Biochemist: The starting design is a nanobody against a putative pre-16S rRNA nuclease from bacteria.

The target reads: MGDLGRVMALDVGDARIGVAFSDPLRVIASPHGVVKAAPRAVALAELKRMAAEREAVLVVAGLPLESSGDEGPQAAKVRAFMEEFSREIPLPVVLQDERLTTVSAERVLISANMRRENRRGVVDKVAAAHILQAWLDRAASRRAAAE

The nanobody reads: EVQLVESGGGLVQAGDSLRLSCTASGRTFGIVLAAWFRQAPGKEREFVSVIIRSANFPDYADSVRGRFSISADSAKNTVYLQMNSLKPEDTAVYYCAVDTSGIITSWDEPSQYDHWGQGTQVTVSS

Predicted starting complex, target first:
């Protein structure tokens, strides 16, 4: 019972960062916005403002590992960004292995389905919401399982 | 520097309950992730439970879900593991662990954690 606190999710890209938030009970993820990834200091200031306004208590960011499980160039960029985020914004950060989710497949389907009317910002924040919803669903399922 | 002290272990019978405590001292600023692991003789250390303290977000290994409950008291820098309906299979040394980095990749893996307690023995007789 009561407010558990919102979870913020980030889809960190080279040009843009998609942002999503959960409700305070952590049931539903919703797209929130998009932030330009550069300059980095401006991006972090905007993310800090969003997190504070929504009173987020946790951040989840997708980590695009290679199929081998190694961090390739994209995963390394995401990790470096989130490490700087963690130094600037006092929120715990979960790096979600995207191989353990359907988010990579979801990005492909979203992009394909929105080709004609595609706005890059819409794709990014919808992807962030999918990352977050998958994470929330797994967490809820693990809590509900009985032994 | 962080120091962790576990307490509350002991010898009990199957079906009994125990509450373990883990108290942190020293540089406790920045601790956001705290976990319990256990190690039975001849086995690898295995994940039991975790809490993300700021979010009050607990998680559990499948083998203990529904029987164990993790909680935190920030004022006392203490994390608790309430263990109910204990089974002989729960016999192990229980370790408290924390992460001070603030970046969580694999909370169910020992490599996530940078500080560990010395452990407390829990023995459940049938």
């Amino acid at each position: 019972m009561g407010d558990l606190g919102r979870v913020m999710a980030l889809d960190v890209g080279d040009a843009r960062i998609g942002v999503a938030f959960s409700d305070p009970l952590r049931v539903i993820a919703s797209p929130h916005g998009v932030v330009k990834a550069a300059p980095r200091a401006v991006a972090l200031a905007e993310l800090k403002r969003m997190a504070a306004e929504r009173e987020a208590v946790l951040v989840v960011a997708g980590l695009p590992l290679e199929s081998s499980g190694d961090e390739g160039p994209q995963a390394a960029k995401v990790r470096a960004f989130m490490e700087e985020f963690s130094r600037e914004i006092p929120l715990p950060v979960v790096l979600q292995d995207e191989r353990l989710t359907t988010v990579s497949a979801e990005r492909v389907l979203i992009s394909a389905n929105m080709r004609r009317e595609n706005r890059r910002g819409v794709v990014d924040k919808v992807a962030a919401a999918h990352i977050l919803q998958a994470w929330l669903d797994r967490a809820a399922s693990r809590r509900a399982a009985a032994e | 520097e962080v120091q962790l002290v576990e307490s509350g272990g002991g010898l009990v019978q199957a079906g009994d309950s125990l509450r373990l405590s883990c108290t942190a001292s020293g540089r406790t600023f920045g601790i956001v992730l705290a976990a319990w692991f256990r190690q039975a003789p001849g086995k690898e250390r295995e994940f039991v439970s975790v809490i993300i303290r700021s979010a009050n977000f607990p998680d559990y290994a499948d083998s203990v879900r529904g029987r164990f409950s993790i909680s935190a008291d920030s004022a006392k820098n203490t994390v608790y593991l309430q263990m109910n309906s204990l089974k002989p299979e729960d016999t192990a040394v229980y370790y408290c662990a924390v992460d001070t980095s603030g970046i969580i990749t694999s909370w169910d893996e020992p490599s996530q954690y940078d500080h560990w307690g010395q452990g407390t023995q829990v023995t459940v007789s049938s």

Numbering runs sequentially along each chain, without an antibody scheme. How does the binder sit?

Structural biologist: Both the complexes and the binding outcomes are computed predictions, not measurements. CDR3 lies along a target strand, with binder G102 and I104 making backbone hydrogen bonds to the stretch from target V93 to L95. Binder I103 reaches between that strand and a neighboring helix. CDR2 covers target V57, L58 and W135, and its D59 forms a salt bridge with target R142.

Biochemist: What happens with G102→R and T105→D in the binder?

Structural biologist: G102 offers only its backbone bond to target V93, while T105 grazes target R79 and L95. The pair is predicted to be helpful, and this mutant becomes the parent. R102 keeps that bond, adds another to the target's S86 backbone and rests against P90 and L91. D105 forms a salt bridge with target R79. Either gain could be responsible.

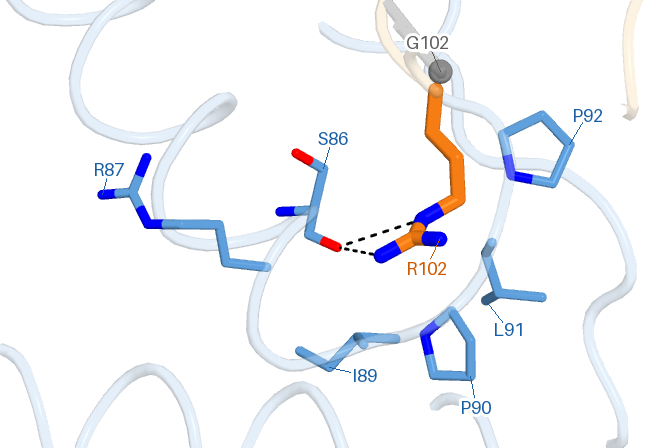
G102→R near target S86, P90 and L91, with the old side chain gray, the new one orange and target residues blue. These views use one predicted model apiece and draw its polar contacts as dashes; the text goes by what most predictions agree on, which may be fewer bonds.

Biochemist: And F29→S with P58→T?

Structural biologist: Neither F29 in CDR1 nor P58 in CDR2 holds a lasting target contact. The mutant is superior by the score and takes over as parent. The new residues make no steady contact either, but binder N56 now meets target L4 and R26, and binder W107 meets V94, while some packing on target L58, L91 and A139 disappears. The loops may be settling differently.

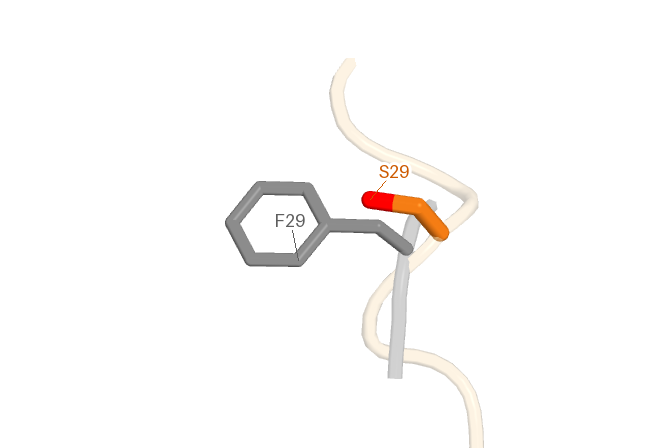
F29→S, with no target residue near enough to draw.

Biochemist: What about R102→G with I103→V?

Structural biologist: In CDR3, the R102 side chain touches target S86 and P90, and I103 nestles among target M82, E83, S86, V93 and L95. This mutant is far less likely to bind, by the model, so the parent stays. Glycine retains just the backbone bond, and valine reaches only target E83 and L95. Both losses plausibly matter, despite new contacts elsewhere.

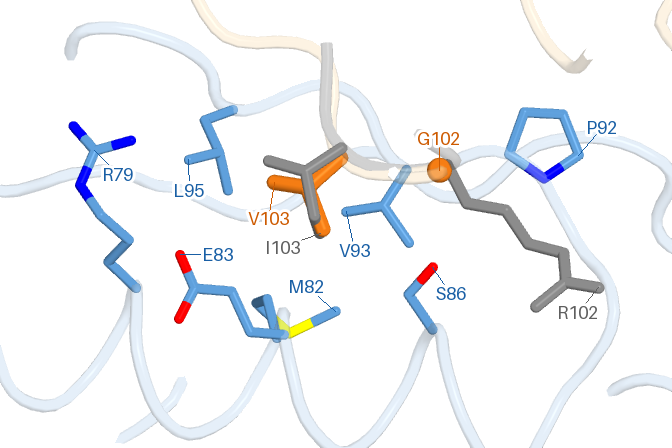
R102→G and I103→V beside target M82, E83, S86, V93 and L95.

Biochemist: How does N56→L with D105→A fare?

Structural biologist: N56 in CDR2 leans on target L4 and bonds through its backbone to R26; D105 in CDR3 pairs with target R79. The mutant is inferior by the score and is dropped. Leucine keeps the L4 contact without the R26 bond, and alanine cannot form the salt bridge. Losing either polar interaction could explain the decline.

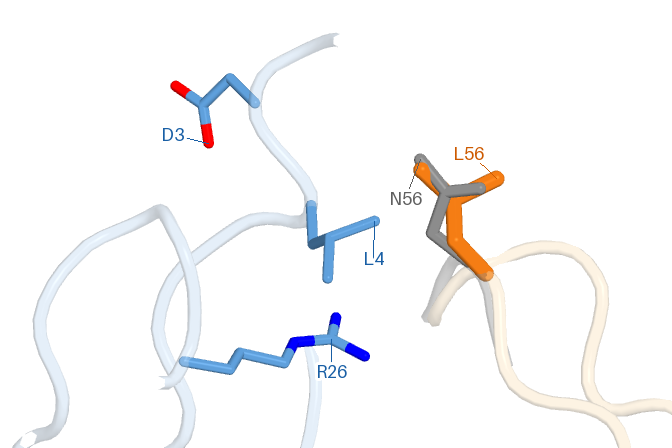
N56→L beside target D3, L4 and R26.

Biochemist: Suppose CDR2 takes S54→H and F57→Y?

Structural biologist: S54 only brushes target V57 and P92, while F57 lies against target W135. These mutations are predicted to be harmless, though they are not kept. Histidine remains peripheral and tyrosine still offers W135 an aromatic ring, which probably explains why little changes.

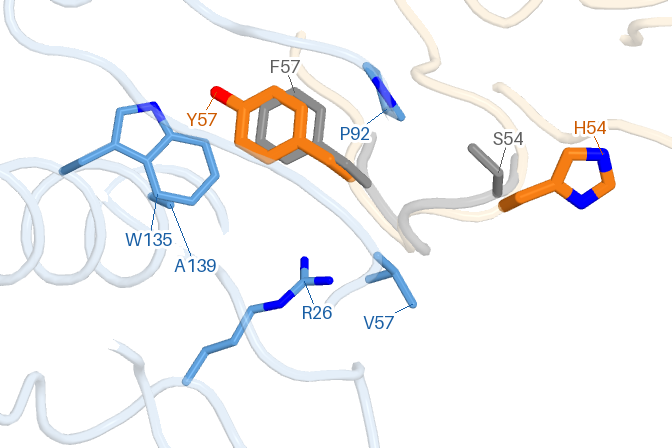
S54→H and F57→Y near target V57, P92 and W135.

Biochemist: What comes of N56→Y with R102→G?

Structural biologist: N56 contacts target L4 and R26, and the R102 side chain engages target S86 and P90. The combination is predicted to be very harmful, and the parent stands. Tyrosine keeps only the L4 contact, and glycine only the backbone bond to target V93. Both mutants that restore glycine fall sharply, suggesting that a side chain matters here, although neither isolates it.

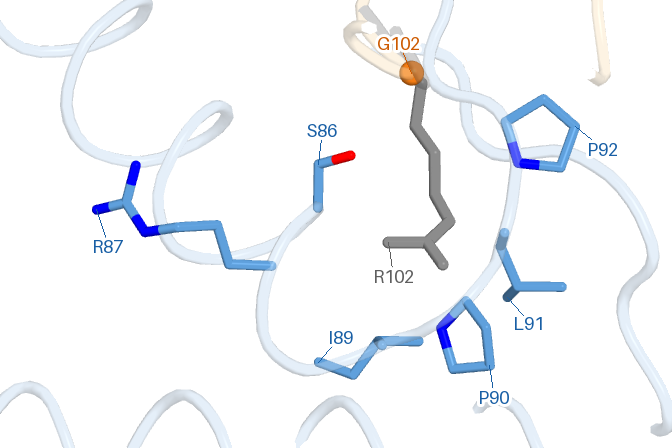
R102→G near target S86, P90 and L91.

Biochemist: And S54→F together with I104→V?

Structural biologist: S54 sits at the fringe near target V57 and P92. I104 pairs with the target strand and presses its side chain against V94. By the score, the mutant is far inferior, and it is discarded. Valine preserves those strand contacts, phenylalanine hardly reaches target V57, and binder A55 loses its contact with V57. Thinner packing or a displaced CDR2 is possible, but the contacts do not explain so large a drop.

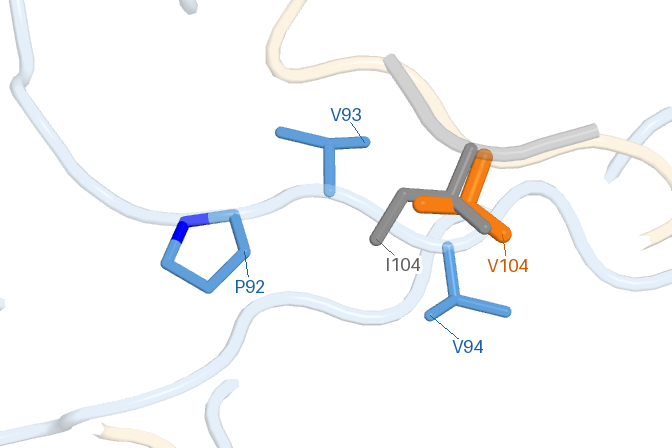
I104→V beside target P92, V93 and V94.

Biochemist: What do N56→F and F57→L do?

Structural biologist: N56 meets target L4 and R26, and F57 meets target W135. The mutant is about as likely to bind as the parent, by the model, and does not replace it. The new side chains still cover L4 and W135, although the R26 bond goes and binder W107 leaves target V94. Apparently that bond is dispensable here, and position 57 can manage without a ring.

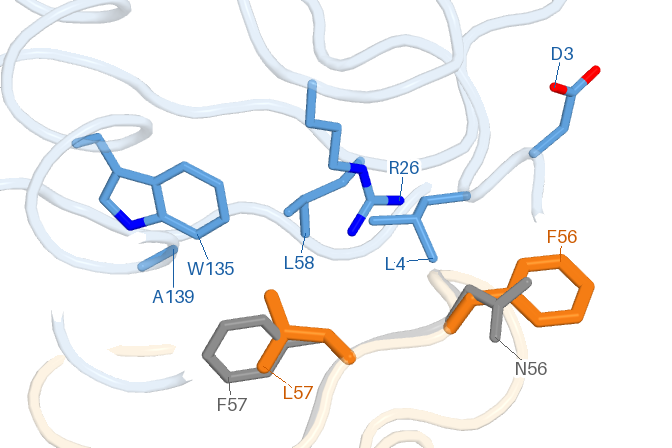
N56→F and F57→L near target L4, R26 and W135.

Biochemist: How about R102→K with I104→L?

Structural biologist: Both original residues bond to the target strand, with R102 also reaching target S86 and P90, and I104 covering V94. The model makes this mutant much less likely to bind, so the parent remains. It cannot be placed reliably on the target, leaving its contacts unknown. Since charge and hydrophobicity are conserved, side-chain shape may be what counts.

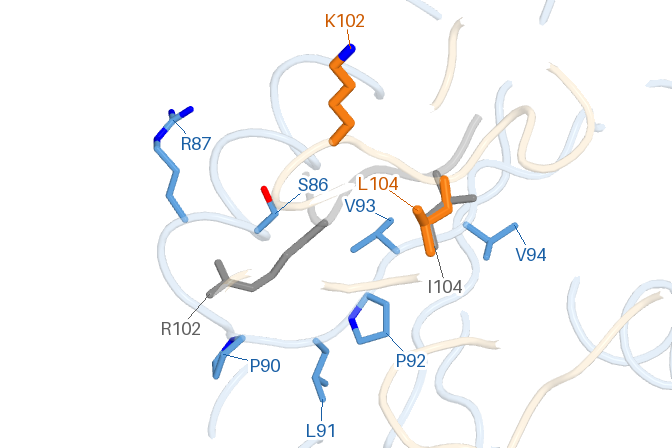
R102→K and I104→L laid onto the parent's pose, near target S86, P90 and V94.

Biochemist: And if R102→K comes with N56→Q?

Structural biologist: R102 hydrogen-bonds to the target's S86 backbone besides touching P90 and V93, while N56 touches target L4 and R26. The pair is predicted to be strongly harmful and is not carried forward. Lysine keeps P90 and V93 but loses S86; glutamine trades L4 packing for a bond to the target's D3 backbone. Positive charge alone seems unable to replace arginine's broad, flat guanidinium group, though glutamine may share the blame.

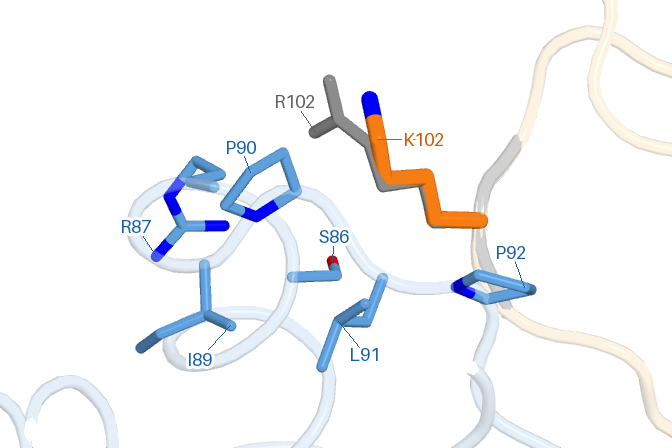
R102→K beside target S86, P90 and P92.

Biochemist: What follows from N56→E and I103→F?

Structural biologist: N56 lies by target L4 and R26, and I103 fills the space between the target's helix and strand. This mutant is far inferior by the score, leaving the parent in place. No dependable pose emerges. A rigid ring may overfill that space, but an effect of the glutamate cannot be excluded.

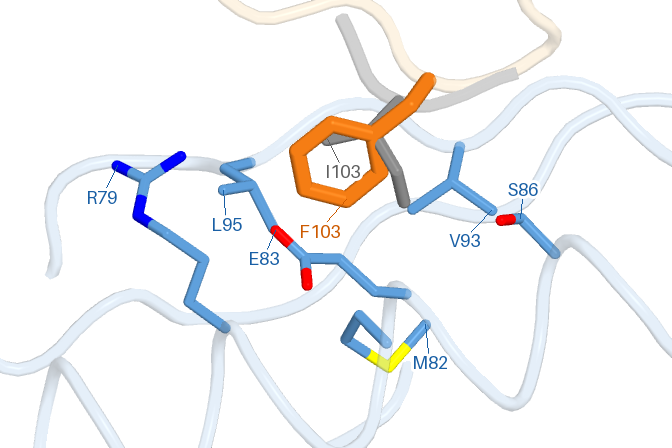
I103→F among target M82, E83, S86, V93 and L95.

Biochemist: What about S54→T with R102→Y?

Structural biologist: S54 skims target V57 and P92, and R102 engages target S86, P90 and V93. The mutant is level with the parent by the score and is not adopted. Threonine stays marginal. Tyrosine loses the S86 bond but keeps the strand pairing and spreads over target P90, L91 and P92. Its flat ring may make up in packing for the missing hydrogen bond.

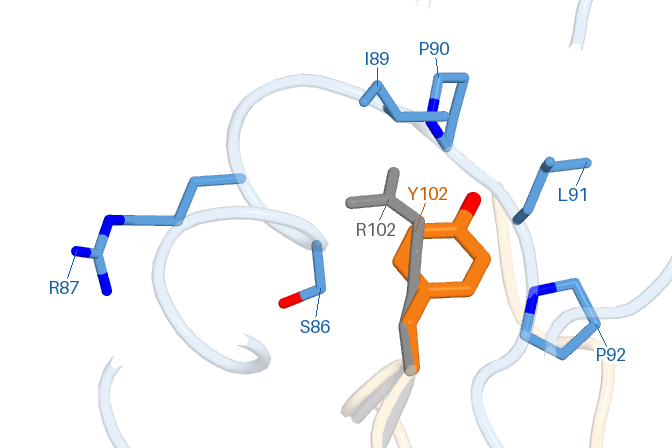
R102→Y beside target P90, L91 and P92.

Biochemist: How do R53→E and D99→S turn out?

Structural biologist: R53 in CDR2 and D99 in CDR3 have no persistent target partner. The mutant is more likely to bind, by the model, and becomes the parent. Neither replacement gains a partner, but binder D62 forms a salt bridge with target R142, and binder I104 adds packing against target V93. The benefit looks indirect, perhaps through loop shape or charge distribution, and cannot be assigned to either mutation.

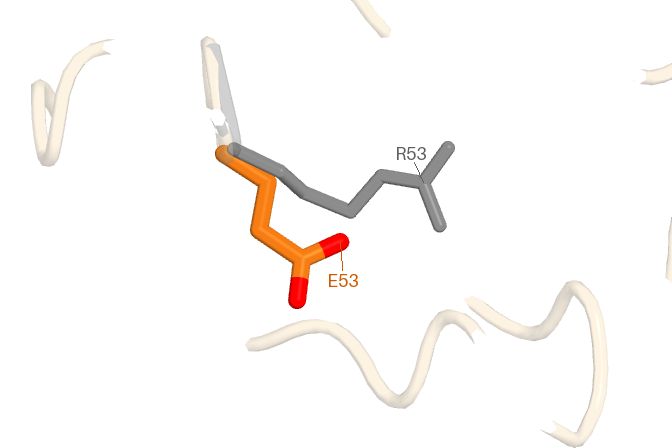
R53→E, with no target residue within drawing distance.

Biochemist: What happens with A55→L and I104→L?

Structural biologist: A55 tucks against target V57 and L58, with its backbone bonded to R26, while I104 runs along target V93 to L95. These mutations are predicted to be very harmful and are set aside. There is no trustworthy pose to inspect. Both mutants carrying L104 share that problem, hinting that isoleucine's branching suits the strand, though leucine could also crowd position 55.

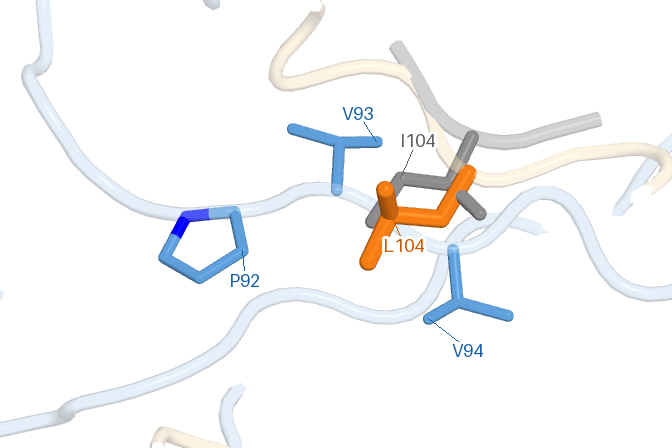
I104→L near target P92, V93 and V94.

Biochemist: And N56→D with I104→Q?

Structural biologist: In this parent, N56 hydrogen-bonds to target L4 and R26, and the I104 side chain covers target V93 and V94. The mutant is inferior by the score, so the parent holds. Aspartate adds contacts with target G2 and D3, and binder D105 now touches target L95. Glutamine preserves the backbone bonds and the V94 contact but loses packing on V93. A polar side chain on that hydrophobic patch may cost more than the added contacts return.

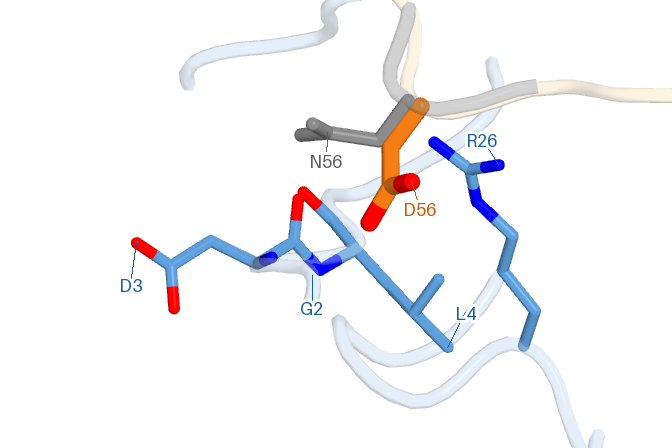
N56→D beside target G2, D3, L4 and R26.

Biochemist: Which design comes out best overall?

Structural biologist: The one carrying F29→S, R53→E, P58→T, D99→S, G102→R and T105→D. It is far more likely to bind than the starting design, by the model, and its interface is confidently predicted.

Its sequence is: EVQLVESGGGLVQAGDSLRLSCTASGRTSGIVLAAWFRQAPGKEREFVSVIIESANFTDYADSVRGRFSISADSAKNTVYLQMNSLKPEDTAVYYCAVSTSRIIDSWDEPSQYDHWGQGTQVTVSS

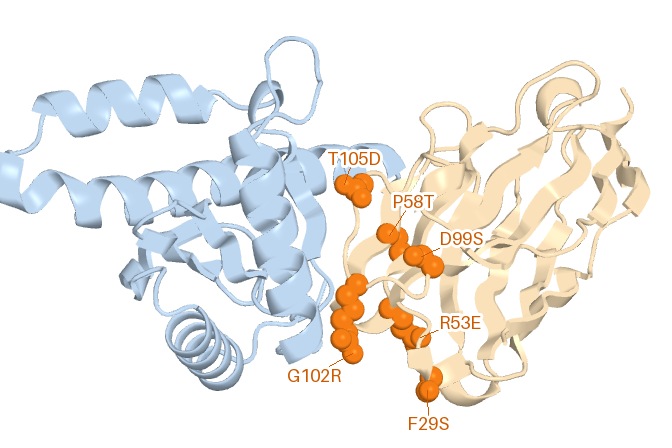
The final complex, with the target pale blue, the binder pale orange and side chains that differ from the start as orange spheres.

Biochemist: So what does this target want from a binder?

Structural biologist: The predictions favor a CDR3 that pairs backbone to backbone with the target strand from V93 to L95. Binder position 102 suits a large side chain with a flat group, arginine or tyrosine, against target P90. Isoleucine is favored at 103, between helix and strand, and at 104, over target V94, with aspartate at 105 facing target R79.

Around that core, they favor keeping the small binder A55 against target V57 and L58, a sizable hydrophobic or aromatic residue at binder 57 against target W135, and acidic D59 and D62 near target R142. Binder positions 54 and 56 accept some variation, and residues outside the interface can help indirectly. Because the mutations come in pairs, the warnings are inferences, but the predictions argue against glycine or lysine at 102, shrinking or enlarging I103, and replacing I104 even with a close relative.